User: The target is the bacterial UPF0297 protein Cthe_0151, and its site is a surface of helices and loops.

Target sequence: MSNNETMMFNVEKEKVNEARELLVSVYKALKEKGYNPINQIVGYILSGDPTYITNHLDARSSIRKVERDELLEEILRCYLEECIGKEGSV

Starting minibinder, 92 residues: SKLEELREKAYELVKDFVERENEEEGAEFTVKFNPRLYHVMILEEDGEQILFLNLRNNENGKPQIDIFFEPAYEETLSGLLKKLKELGEEYQ

Modelled complex:
Amino acid sequence: MSNNETMMFNVEKEKVNEARELLVSVYKALKEKGYNPINQIVGYILSGDPTYITNHLDARSSIRKVERDELLEEILRCYLEECIGKEGSV
Amino acid sequence: SKLEELREKAYELVKDFVERENEEEGAEFTVKFNPRLYHVMILEEDGEQILFLNLRNNENGKPQIDIFFEPAYEETLSGLLKKLKELGEEYQ
């Protein structure tokens, strides 16, 4: 296999890790402000309006570091891998 | 539909509240509305959200208003919160 295939795989892993870390930190910031974090994050992903995300702990700036489709992909990947297991997907 | 009716009334209540606070109290509030998700929001002058409404049917198919607000603004929002609660009760 070529180095290009290995390098493309590594880039995808780094984006998944970044999206996961940002989602967790943004979730915590929204929860500390008393919001339902799921409602706010869904609103952001579907609308692109960053004002769904609090400025608290710089969460608004942080969530902009990852594209919304990358955030959605991480959410779906995490949920579906948990729900249907991992035997055939590795 | 009853849900559309609730949504229109809730949005008007929020708009009227923000207009009065800006004109009478010198607030710099902004109303944001997402027509696809039916979210109504109030932002304060620095863009931080202080009120969030989710306007959907509940599990029993009845229109419902879910209200979230910044606690520091509870006194400022109190009249609006009362009207929104009363409105939601009319549809249960």

How do the two meet?

Model: Strands and loops of the binder face target residues that include Lys33, Gln40, Leu46, Thr51, Tyr52 and Arg60 in helices, and Tyr35, Asp49, Thr54 and Asn55 in loops. Every structure and binding outcome here is a computed prediction, with no measurement behind it.

User: I only have budget for changes that improve binding. Does Phe52Glu qualify?

Model: It doesn't; predicted binding falls sharply. Phe52, on binder strand 3, rests against the target's Gln40 and Tyr52. With glutamate there, the binder cannot be placed reliably, perhaps because a charged group is a poor substitute for a ring in this sheltered spot.

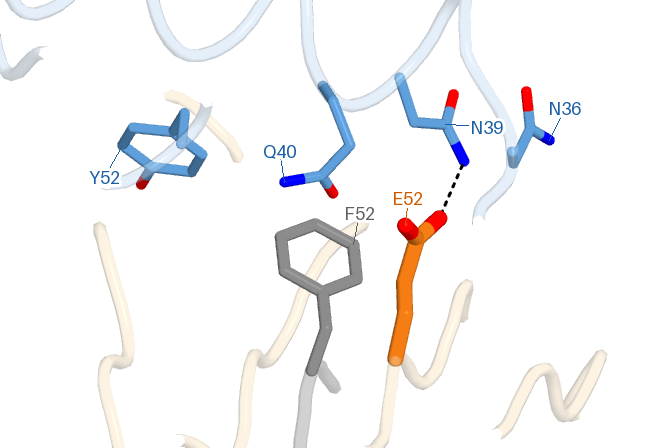
Phe52Glu, with the old side chain in gray, the new one in orange, and target residues Asn36, Asn39, Gln40 and Tyr52 in blue. Dashes in these pictures mark polar contacts in a single prediction; the text counts only contacts that most of the models share.

User: Is the Gly47Glu design a stronger binder?

Model: Yes, it is predicted to be stronger. This strand 3 position keeps its backbone hydrogen bond to the target's Arg60, while binder Glu70 gains close contact with target Lys33. A negative charge near Arg60 may help. This becomes the best design so far, the base for further changes.

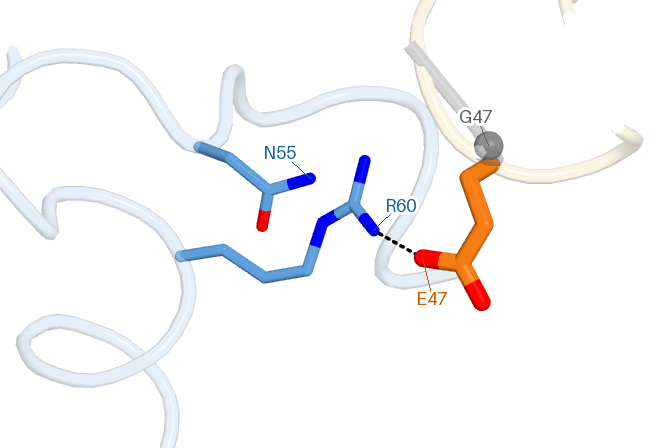
Gly47Glu beside target Asn55 and Arg60.

User: What happens to binding if we go with Leu43Phe?

Model: Predicted binding gets weaker. Either side chain reaches from strand 2 to the target's Thr51, but binder Gln49 loses its hydrogen bond to that residue's backbone. The larger ring may crowd the area.

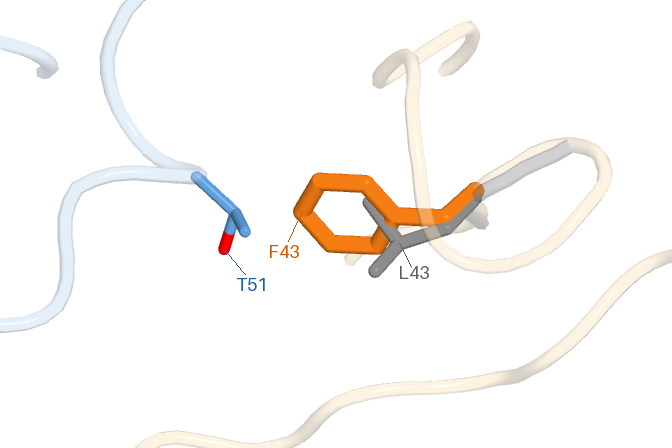
Leu43Phe beside target Thr51.

User: Identify the impact of Ile50Met on binding strength.

Model: Computed strength decreases greatly. Ile50, on strand 3, only grazes the target's Tyr35, and methionine makes no lasting contact. Binder Gln49 gains a hydrogen bond to Tyr35, but binder Glu48 loses its hold on target Thr54 and the Asn55 backbone. Branched isoleucine may help keep the strand in shape.

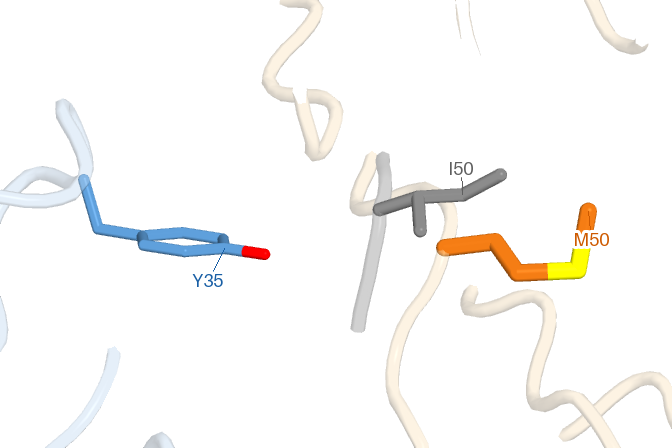
Ile50Met near target Tyr35.

User: After Phe69Ala, does the binder attach better than before?

Model: No, it is expected to attach less well. Phe69, on strand 4, brushes the target's Lys33, Gly34 and Tyr35. Alanine has no consistent contact, and neighboring binder Glu70 no longer nestles against Lys33, so the ring may play a supporting role.

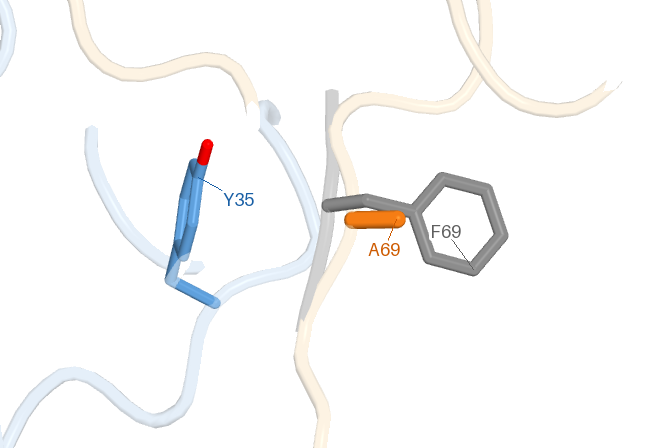
Phe69Ala near target Tyr35.

User: Does Lys32Asn qualify for my budget?

Model: It doesn't; modelled binding goes down. Lys32, on strand 1, forms a salt bridge with the target's Asp49 and a hydrogen bond with its Thr51. Shorter, neutral asparagine offers only a hydrogen bond to Asp49, suggesting that reach and positive charge matter here.

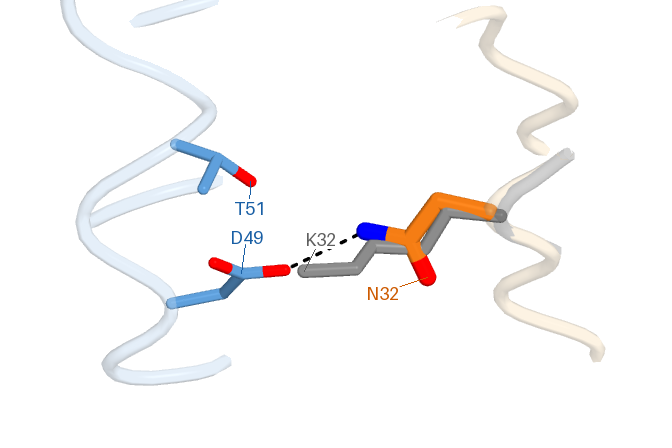
Lys32Asn with target Asp49 and Thr51.

User: Is the Gln49Tyr design a stronger binder?

Model: No, it is predicted to be far weaker. From strand 3, Gln49 lies against the target's Tyr35 and hydrogen bonds to it through its own backbone, while also bonding to target Gln40 and the Thr51 backbone. The tyrosine design yields no trustworthy bound arrangement, possibly because the ring does not fit this network.

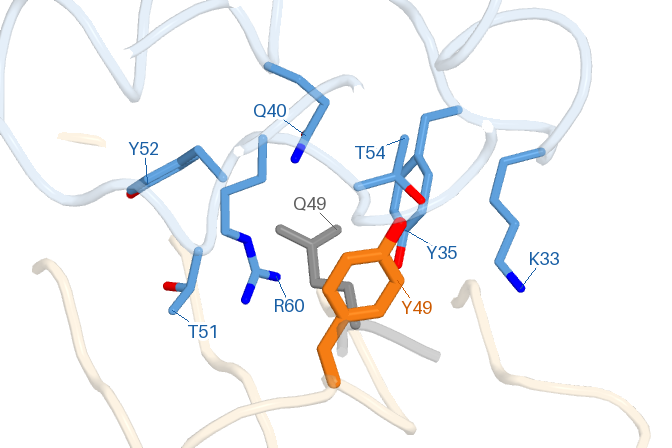
Gln49Tyr among target residues including Tyr35, Gln40, Thr51 and Tyr52.

User: What happens to binding with Glu47His?

Model: It gets much weaker in the prediction. The backbone hydrogen bond to the target's Arg60 survives, though binder Glu48 stops resting against target Thr54. Glutamate outperforms both glycine and histidine, which fits a preference for negative charge near Arg60, but the contacts hardly explain so large a drop.

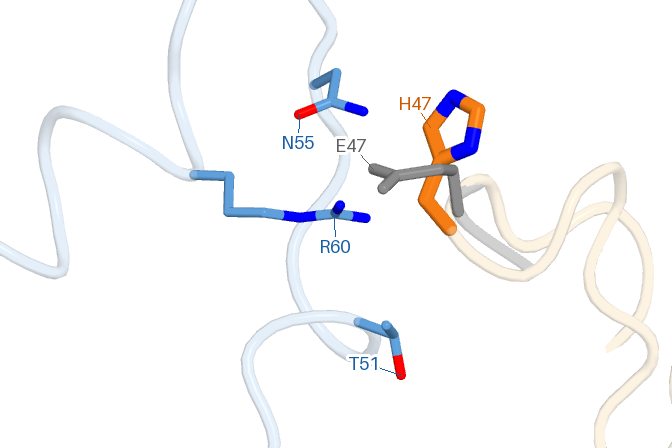
Glu47His with target Thr51, Asn55 and Arg60.

User: Identify the impact of Phe68Trp.

Model: Predicted binding strength increases. Phe68, on strand 4, sits against the target's Tyr35 and Asn36. Tryptophan covers target Gly34 and Tyr35 and hydrogen bonds to the Lys33 backbone, so its broader ring and NH donor probably suit this spot. Binder Glu48, Gln49 and Phe52 also shift their contacts. Trp68 joins Glu47 in the best design so far.

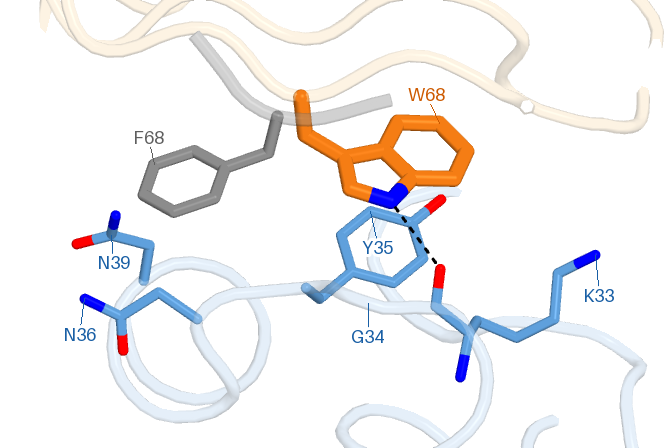
Phe68Trp with target Lys33, Gly34, Tyr35, Asn36 and Asn39.

User: Does the binder attach better after Glu70Trp?

Model: No, it is predicted to attach far less well. Glu70, in a binder loop, forms a salt bridge with the target's Lys33, which tryptophan merely skims. Other contacts rearrange too, but losing the charge pair is a likely cost.

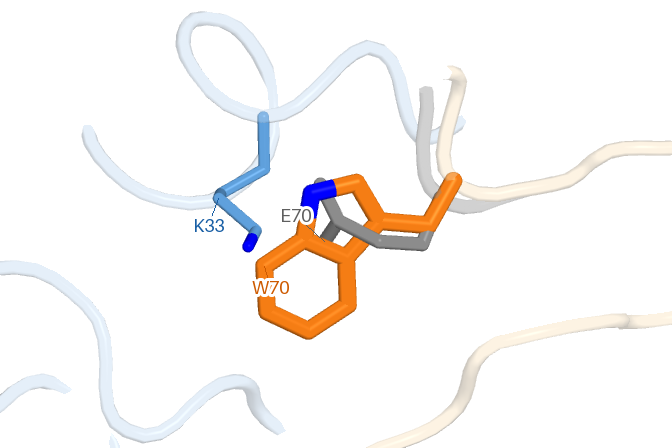
Glu70Trp beside target Lys33.

User: With Trp68 in place, does Gln49Tyr qualify as an improvement?

Model: It doesn't; computed binding again drops steeply. Tyrosine lies against the target's Thr51 and Tyr52 and hydrogen bonds to Thr51, but gives up glutamine's bonds to target Tyr35 and Gln40. Binder Met41 also loses contact with Tyr52. A slender amide seems to link these polar groups better than a bulky ring.

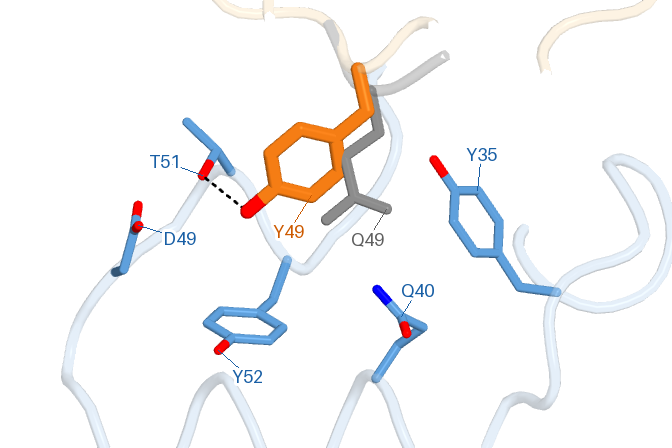
Gln49Tyr with target Tyr35, Gln40, Asp49, Thr51 and Tyr52.

User: Is the Asn34Tyr design a stronger binder?

Model: Yes, stronger by prediction. Asn34, on strand 1, hydrogen bonds to the target's Tyr52. Tyrosine instead spreads across target Ser47, Asp49 and Tyr52 and hydrogen bonds to Asp49, and this wider coverage plausibly explains the gain. Elsewhere, binder Glu48 settles back against target Thr54, while binder Glu47 loses a salt bridge to target Arg60. The best design so far now carries Tyr34 as well.

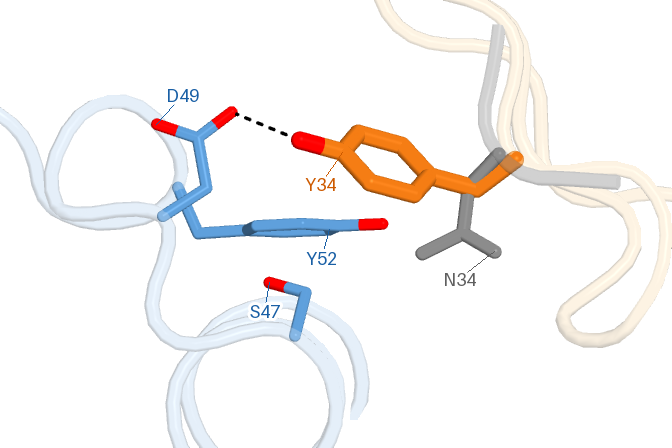
Asn34Tyr with target Ser47, Asp49 and Tyr52.

User: What happens if we go with Asn54Thr?

Model: Nothing really; predicted binding is roughly unchanged. Either residue on strand 3 makes only glancing contact with the target's Asn39. Binder Glu47 gains contact with target Thr51, and binder Trp68 loses contact with target Gly34. The change is not kept.

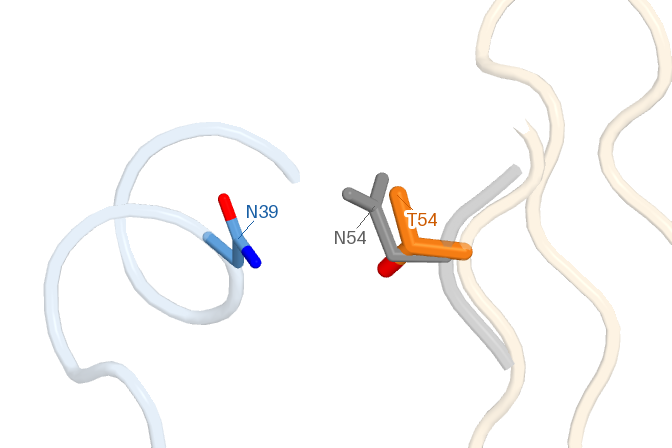
Asn54Thr near target Asn39.

User: Identify the impact of Leu37Arg on binding.

Model: Modelled strength decreases sharply. Both residues reach from a binder loop to the target's Leu46, but with arginine, binder Glu48 lets go of target Thr54 and the Asn55 backbone. A charge against hydrophobic Leu46 may unsettle how the whole binder sits.

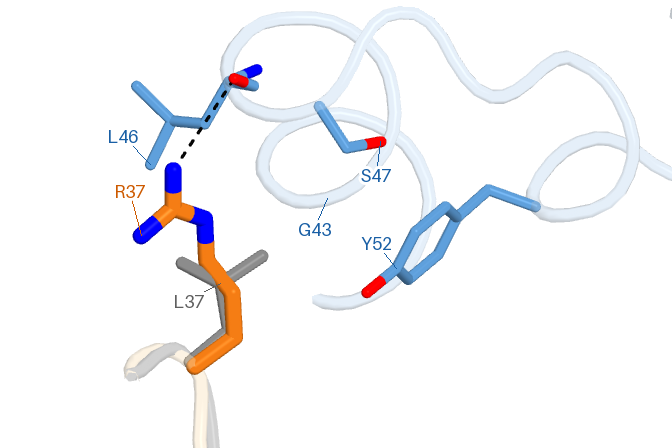
Leu37Arg with target Gly43, Leu46, Ser47 and Tyr52.

User: After Glu70Gly, does the binder attach better?

Model: No, it is expected to attach less well. The salt bridge to the target's Lys33 disappears, as do binder Glu48's links to target Thr54 and the Asn55 backbone. Since both a large and a tiny neutral replacement fare worse, the negative charge is probably what counts.

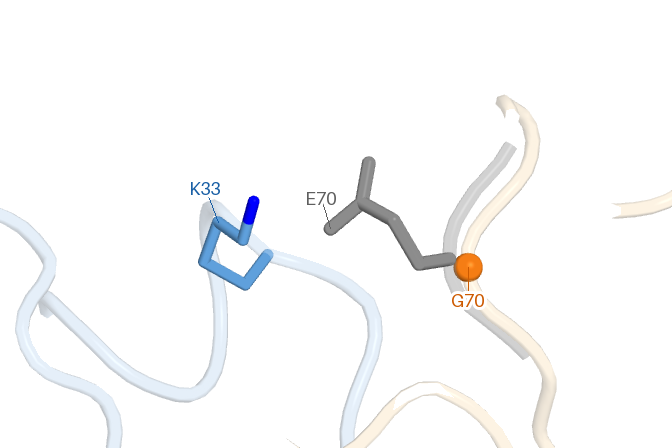
Glu70Gly near target Lys33.

User: Does Leu37Gly earn a place in my budget?

Model: It doesn't; predicted binding goes far down. Glycine has no side chain to meet the target's Leu46. Binder Lys32 also loosens against target Asp49 and loses its hydrogen bond to Thr51, and binder Glu48 loses its bond to target Thr54. Together with the arginine result, this suggests Leu37 is a hydrophobic anchor.

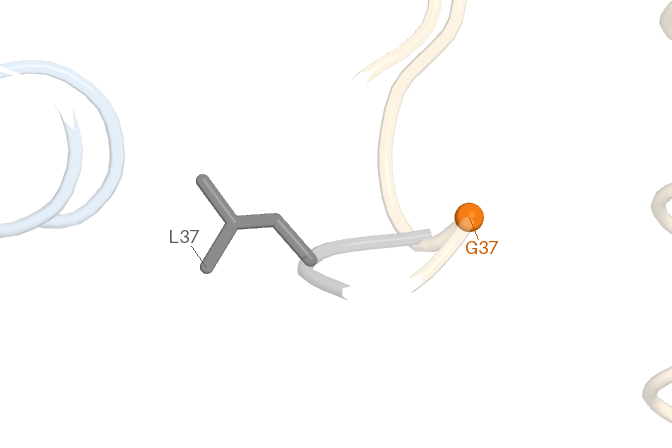
Leu37Gly, with the old binder laid onto the new pose and no target residue close enough to draw.

User: Is the Tyr34Ile design a stronger binder?

Model: No, it is modelled as much weaker. Isoleucine still touches the target's Tyr52 but gives up its Ser47 and Asp49, and binder Gln49 loses a hydrogen bond to target Tyr35. Tyrosine apparently beats both asparagine and isoleucine by combining a broad ring with a hydrogen-bonding tip.

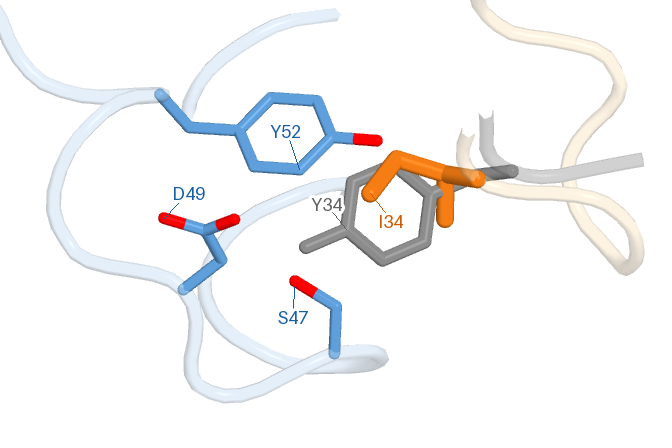
Tyr34Ile with target Ser47, Asp49 and Tyr52.

User: What happens to binding with Glu8Asn?

Model: Predicted binding stays about the same. Position 8 is on binder helix 1, where neither residue has sustained contact with the target. Glu8 stays.

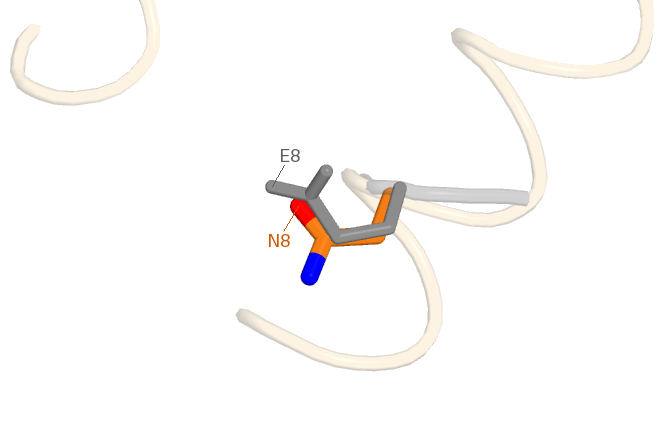
Glu8Asn, with no target residue near enough to show.

User: Which design is best overall?

Model: The one combining Gly47Glu, Phe68Trp and Asn34Tyr. It is predicted to bind far better than the start, and its interface is modelled with confidence.

Its sequence: SKLEELREKAYELVKDFVERENEEEGAEFTVKFYPRLYHVMILEEDEEQILFLNLRNNENGKPQIDIWFEPAYEETLSGLLKKLKELGEEYQ

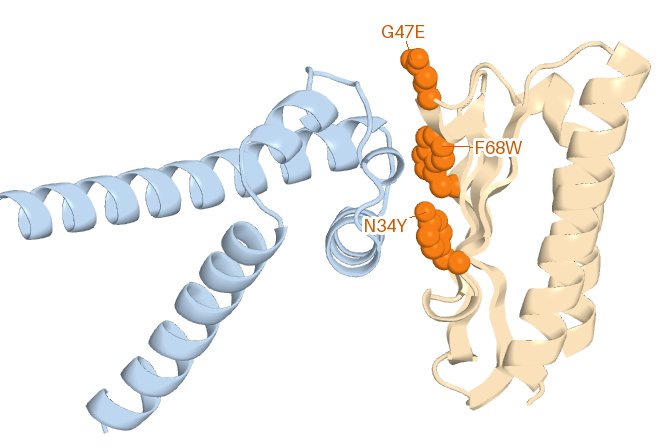
The whole final complex, with the target in pale blue, the binder in pale orange, and the side chains from Asn34Tyr, Gly47Glu and Phe68Trp as orange spheres.

User: What does this target want from a binder?

Model: The predictions favor rings and hydrophobic side chains around the target's Tyr52, supplied by binder Tyr34, His39, Met41 and Phe52, although His39 and Met41 are never varied here. They favor leucine at binder positions 37 and 43, against target Leu46 and Thr51. Larger aromatics do well at binder positions 34 and 68, where they pair surface contact with a hydrogen bond: tyrosine to target Asp49, and tryptophan to the backbone of target Lys33.

They also favor complementary charges, with binder Lys32 facing target Asp49, binder Glu70 facing target Lys33, and binder Glu47 and Glu48 near target Arg60. Binder position 49 prefers glutamine, which ties together target Tyr35, Gln40 and Thr51. Binder Glu48's hydrogen bonds to target Thr54 and Asn55 look worth preserving, since several poorer designs lose them.

In the binder, the predictions argue against putting charge at 37 or 52, removing it at 32, 47 or 70, and fitting rings into 43 or 49. They also favor keeping Ile50 and Phe69, which scarcely meet the target but may hold their neighbors in place.